Side-chain changes in a nanobody designed against an acyl carrier protein

The target is an acyl carrier protein from Planctomycetota.

Target sequence: MDNPSQLANLEAAESKIIEYLKKIVGGAPRPDDSLAVLGVDSVAMAELTFELEKQFSIQIDDDILDVDTIRELTHYVLSRQKQ

Starting nanobody, numbered sequentially along the chain: QVQLQESGGGLVQPGGSLRLSCAASGSTFTFNIMGWYRQDPGKGRELVALIFVGGKAGYAGSVKGRFTISRDNAKNTVYLEMSSLKPEDTAVYYCNAVYSTPYSGPEPFWGQGTQVTVSS

All structures and outcomes below are computed predictions, and none comes from measurement.

The first mutant carries G54Q in the binder's CDR2, where Gly54 only grazes the target's Asp62. Versus the starting design, it is predicted to bind better. Gln54 packs against Asp62, so the gain probably comes from placing a neutral, polar side chain where glycine offers none. G54Q is kept, and this mutant becomes the reference, the design on which further changes are made and judged.

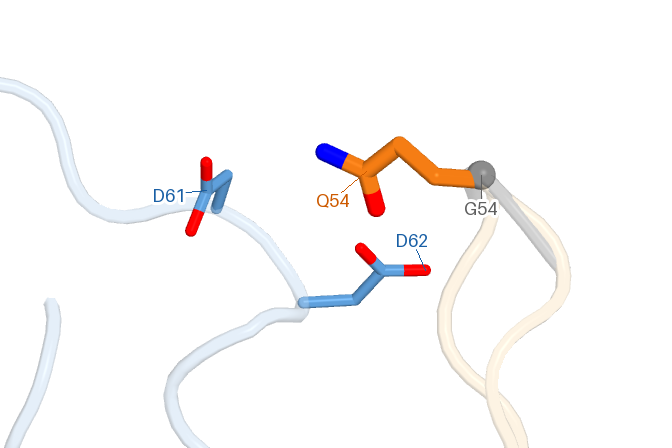
G54Q near target Asp61 and Asp62, with the old side chain in gray, the new one in orange and target residues in blue. These views use one predicted model apiece and draw its polar contacts as dashes; only those that persist from model to model count as bonds in the text.

The next change, V53A, shortens a neighboring CDR2 residue that has no lasting contact with the target. The mutant is predicted to bind about as strongly as the reference. Ala53 makes no steady contact either, which suggests that valine's extra bulk matters little here. The reference stays as it is.

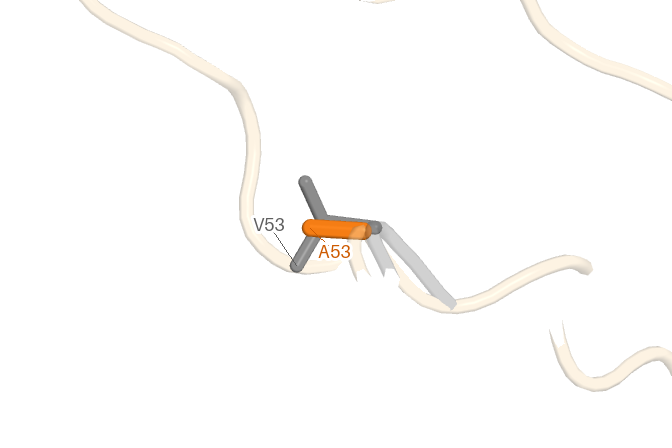
V53A, with no target residue close enough to be drawn.

F52L and P106M come together. Phe52 in CDR2 lies against the target's Met45, Asp62, Ile64 and Leu65, while Pro106 in CDR3 rests on its Ala46, Glu47 and Phe50. The predicted result is a large loss in affinity, and the pair is dropped. The mutant has no reliable placement on the target. Losing either ring could disturb the largely nonpolar packing, but their effects cannot be separated here.

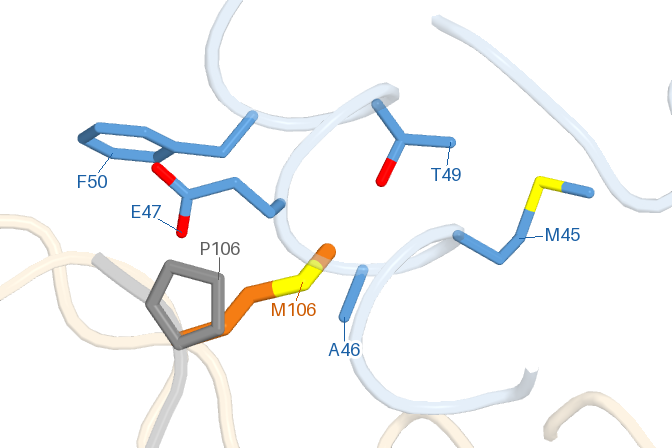
P106M laid onto the earlier design's pose, with target Met45, Ala46, Glu47, Thr49 and Phe50.

N32D puts a negative charge in CDR1, where Asn32 has no steady target contact. This mutant is modelled to bind much more loosely and is discarded. Asp32 also lacks a steady partner, so contacts do not explain the loss. Repulsion from the acidic target or a disturbed loop is possible.

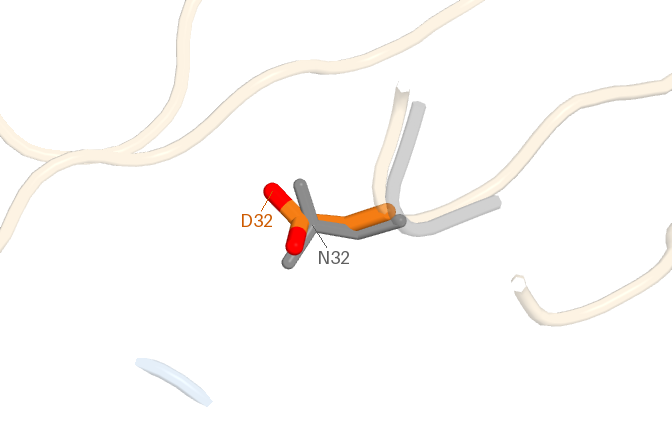
N32D, with no target residue within drawing range.

Y99Q replaces a CDR3 aromatic residue that makes no lasting contact with the target. The change is predicted to hinder binding and is not kept. Gln99 makes no such contact either, leaving the cause unclear. Perhaps the tyrosine ring helps to support the binder's own loop.

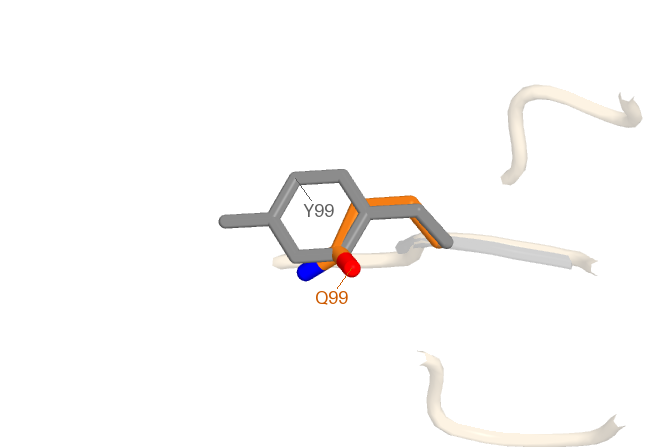
Y99Q, with no target residue near enough to appear.

S100R lengthens a CDR3 residue that just brushes the target's Phe50. Versus the reference, the mutant is expected to bind about equally well. Arg100 packs against Phe50 and forms a salt bridge with the target's Glu53. These additions bring no net benefit, possibly because immobilizing and desolvating a long, charged side chain has a cost. Ser100 stays.

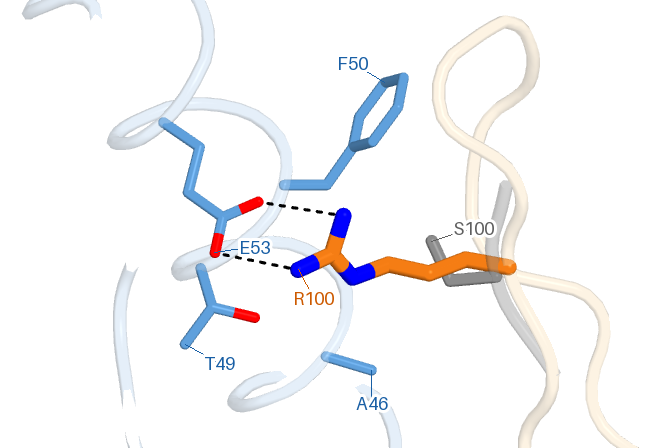
S100R with target Ala46, Thr49, Phe50 and Glu53.

P106A, made alone, removes the proline ring that sits on the target's Ala46, Glu47 and Phe50. The mutant is predicted to bind far less strongly than the reference, and no dependable binding arrangement emerges. Proline supplies a compact nonpolar surface and restricts the backbone, and either property may be needed against this helix. Pro106 is retained.

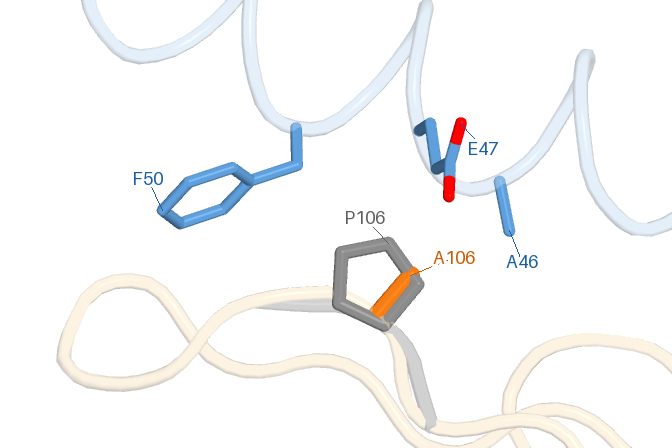
P106A with target Ala46, Glu47 and Phe50.

Y103E exchanges an aromatic side chain for an acidic one in CDR3, where Tyr103 makes only glancing contact with the target's Phe50. The prediction is that it probably makes no real difference. Glu103 has no steady target contact, so the tyrosine's light touch seems dispensable in this setting. The change is not adopted.

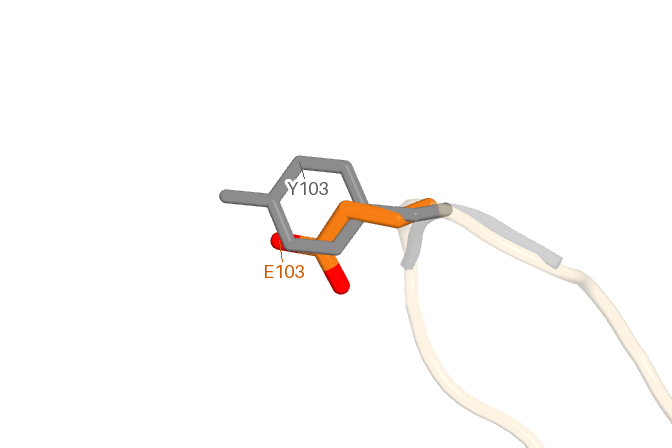
Y103E, with no target residue close enough to be shown.

L50D alters a CDR2 leucine that packs against the target's Ser42 and Leu65. The mutant is computed to bind much more loosely, and its position on the target is uncertain. Aspartate probably fails because it puts a charge against nonpolar Leu65, close to the target's own negative Asp41. Leu50 is kept.

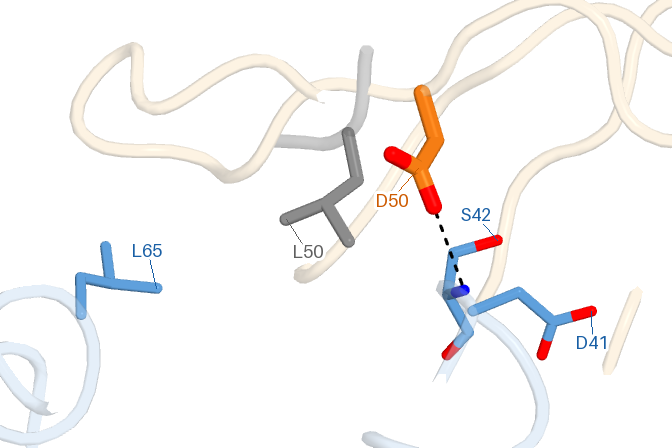
L50D with target Asp41, Ser42 and Leu65.

P102G concerns another CDR3 proline, this one in marginal contact with the target's Phe50. The change is predicted to hinder binding and is set aside. Gly102 grazes Phe50 just as proline does, so the contacts offer no explanation. Glycine allows many more backbone conformations, and a looser loop may be harder to order on binding.

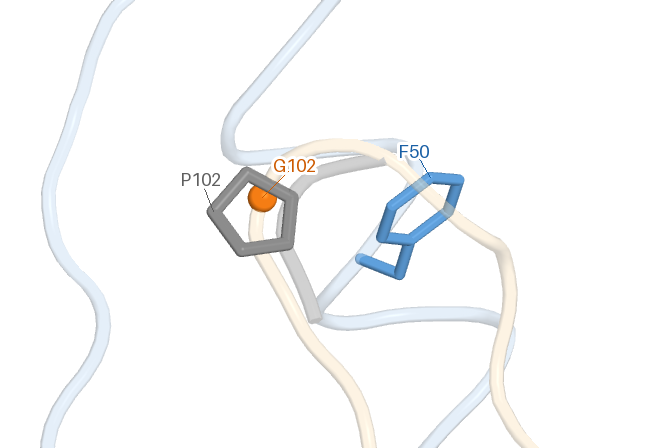
P102G with target Phe50.

T101I and P106R are combined in CDR3. Thr101 skims the target's Phe50, and Pro106 packs against Ala46, Glu47 and Phe50. Versus the reference, this mutant is predicted to bind far worse. The binder shifts: Ile101 meets the target's Glu53, Arg106 keeps only the Phe50 contact, and Ile33 in CDR1 loses its packing on the target's Ser42, Met45 and Ala46. Given P106A, the missing proline is a plausible cause, though T101I may contribute. Neither is kept.

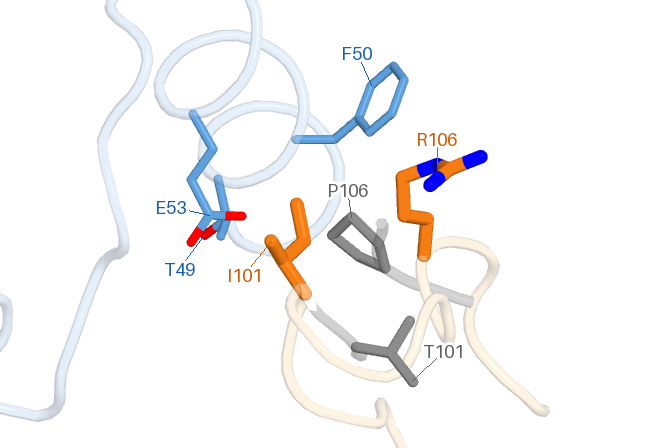
P106R and T101I with target Thr49, Phe50 and Glu53, the old binder laid onto the new pose.

The next mutant pairs Q54N in CDR2 with P108M in CDR3. Gln54 lies against the target's Asp62, and Pro108 scarcely reaches its Val43. The mutant is expected to bind far less strongly than the reference and is dropped. It has no convincing docked structure. The shorter asparagine may miss Asp62, or methionine may reshape CDR3, but neither change is tested alone.

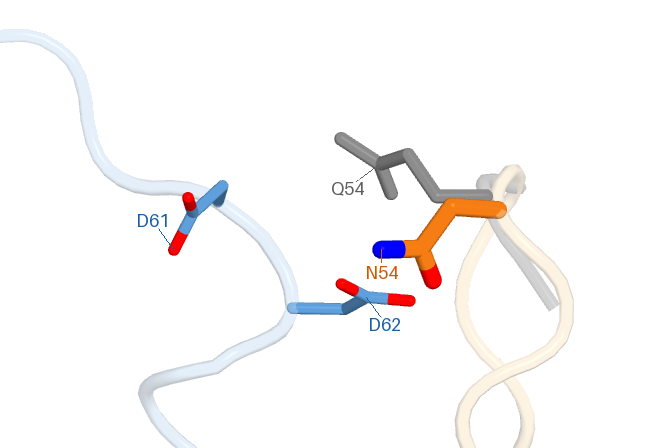
Q54N laid onto the earlier design's pose, with target Asp61 and Asp62.

A57V enlarges a CDR2 residue that lightly touches the target's Leu65. The predicted outcome is a large loss in affinity, with no trustworthy placement of the binder. Although a larger nonpolar group might seem to suit a leucine partner, there may be too little room for it. Ala57 remains.

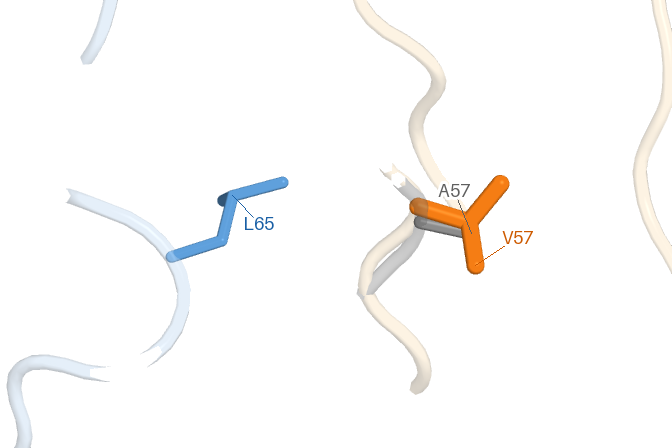
A57V with target Leu65.

G55V and G105L add side chains in CDR2 and CDR3, respectively. Gly55 grazes the target's Asp62, and Gly105 grazes its Phe50. The mutant is modelled to bind much more loosely, and no reliable complex is obtained. Glycine permits close approaches and backbone angles that bulkier residues resist, so either change could be responsible. Both glycines stay.

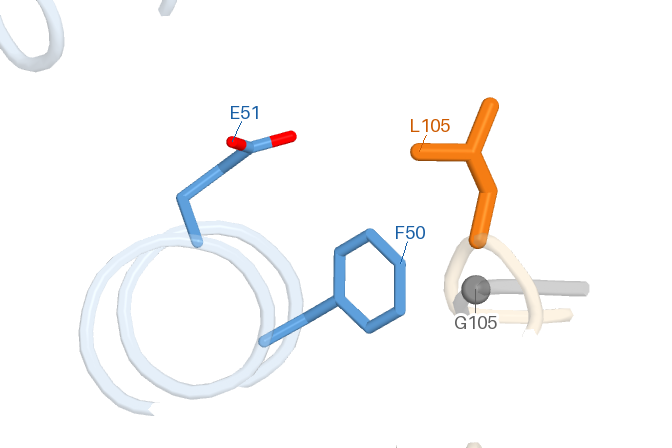
G105L with target Phe50 and Glu51.

T101S and S104D are made together in CDR3. Thr101 brushes the target's Phe50, while Ser104 has no steady contact. The pair is predicted to help binding. Ser101 still brushes Phe50, and Asp104 now does too, but such faint contacts hardly explain the gain. A subtle adjustment of the loop is possible, and neither change can be credited alone. The mutant, which retains G54Q, becomes the reference.

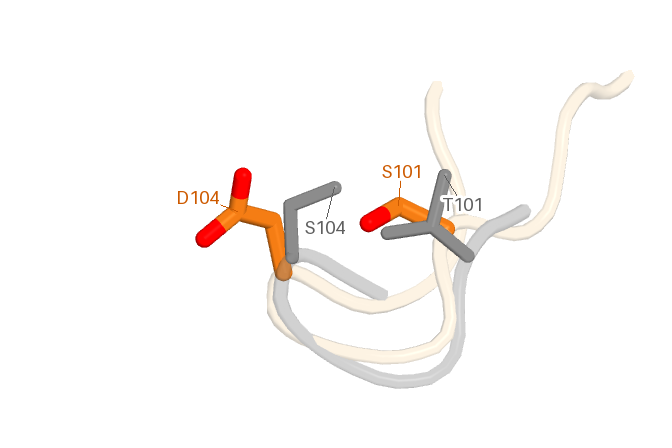
T101S and S104D, with no target residue close enough to be drawn.

S100R is now made in this reference, where Ser100 lightly touches the target's Ala46. Versus the reference, the mutant is predicted to bind far worse and is not kept. Yet Arg100 packs against the target's Phe50, forms a salt bridge with Glu53 and hydrogen-bonds to Thr49, so its contacts do not account for the loss. The same change was neutral earlier, which suggests that the loop with Ser101 and Asp104 accommodates arginine less well.

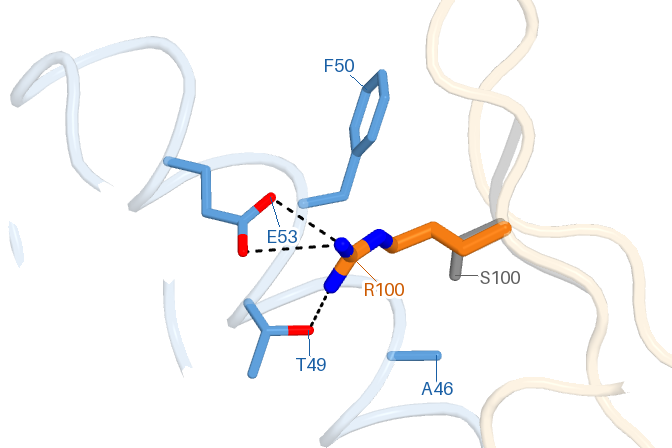
S100R with target Ala46, Thr49, Phe50 and Glu53.

A57F places an aromatic ring where Ala57 just reaches the target's Leu65. The mutant is predicted to bind far less strongly than the reference, and its placement is unresolved. Valine and phenylalanine differ in shape but both exceed alanine in size, so crowding is the simplest inference. Ala57 is again retained.

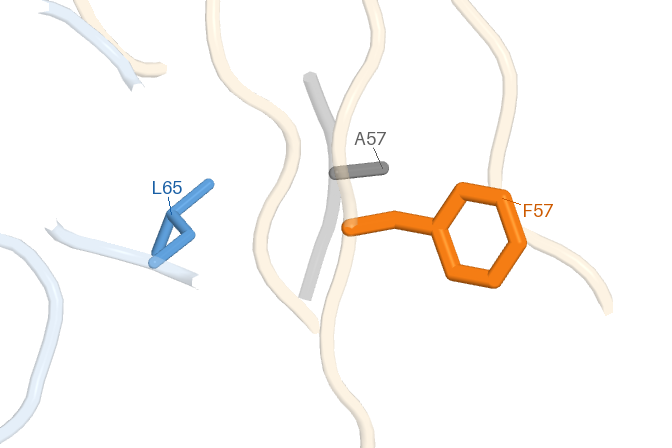
A57F with target Leu65.

Y103E and P106A are next combined. Tyr103 skims the target's Phe50, while Pro106 rests on Ala46, Glu47 and Phe50. The prediction is a large loss in affinity, without a dependable docked structure, and the pair is discarded. In the earlier reference Y103E alone was neutral and P106A alone very damaging, so the proline's removal is the likelier cause.

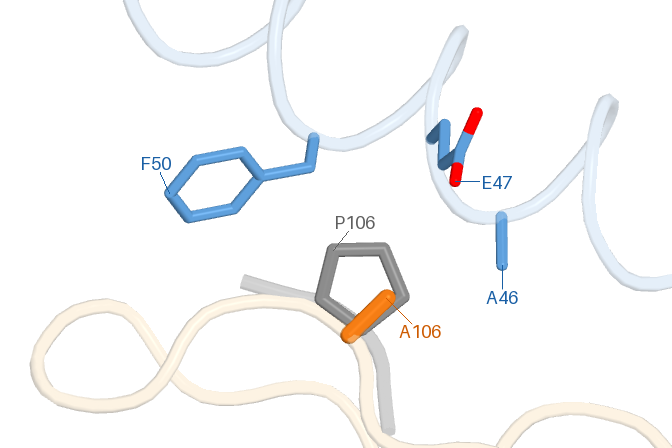
P106A laid onto the earlier design's pose, with target Ala46, Glu47 and Phe50.

The best design overall carries G54Q, T101S and S104D. It is predicted to bind far better than the starting nanobody, and its interface is modelled with moderate confidence. The original contacts persist, joined by Gln54 packing on the target's Asp62 and a backbone hydrogen bond between the binder's Lys56 and that same aspartate.

Final sequence: QVQLQESGGGLVQPGGSLRLSCAASGSTFTFNIMGWYRQDPGKGRELVALIFVQGKAGYAGSVKGRFTISRDNAKNTVYLEMSSLKPEDTAVYYCNAVYSSPYDGPEPFWGQGTQVTVSS

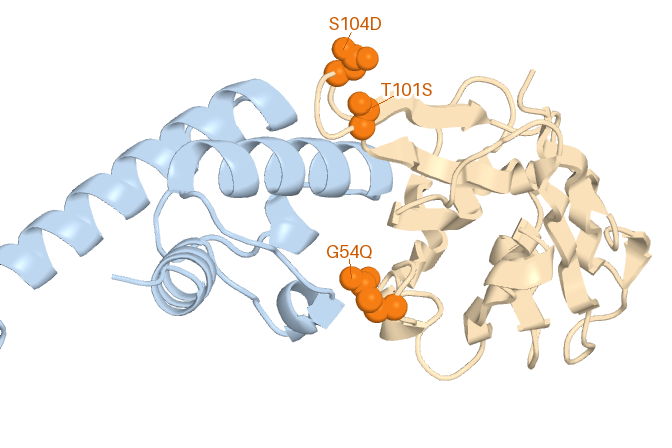
The whole final complex, with the target in pale blue, the binder in pale orange and side chains that differ from the start as orange spheres.

The predictions favor a binder that covers this target's helices with closely fitted nonpolar side chains. Leu50 lies against the target's Ser42 and Leu65, Phe52 against Met45, Asp62, Ile64 and Leu65, and Pro106 against Ala46, Glu47 and Phe50. Ile33 and Val98 extend this packing around the target's Ala46, and Leu47 rests on its Asp41. Polar groups complete the fit: Tyr37 hydrogen-bonds to the target's Asp41 and Ser42, Asn96 to Ser42, and Lys56 forms salt bridges with Asp63 and Asp66. Among these binder residues, only Leu50 and Pro106 are changed alone, so the case for the others rests mainly on their modelled contacts.

Around that core, the predictions favor glutamine at binder position 54, a small residue at 57, and Ser101 with Asp104 as a pair. They also favor keeping Asn32, Tyr99 and Pro102, despite little or no contact. They weigh against aspartate at 32 or 50, replacing Pro106, and adding bulk at 55 and 105 together. Arginine at 100 is neutral at best, even though it gains a salt bridge to the target.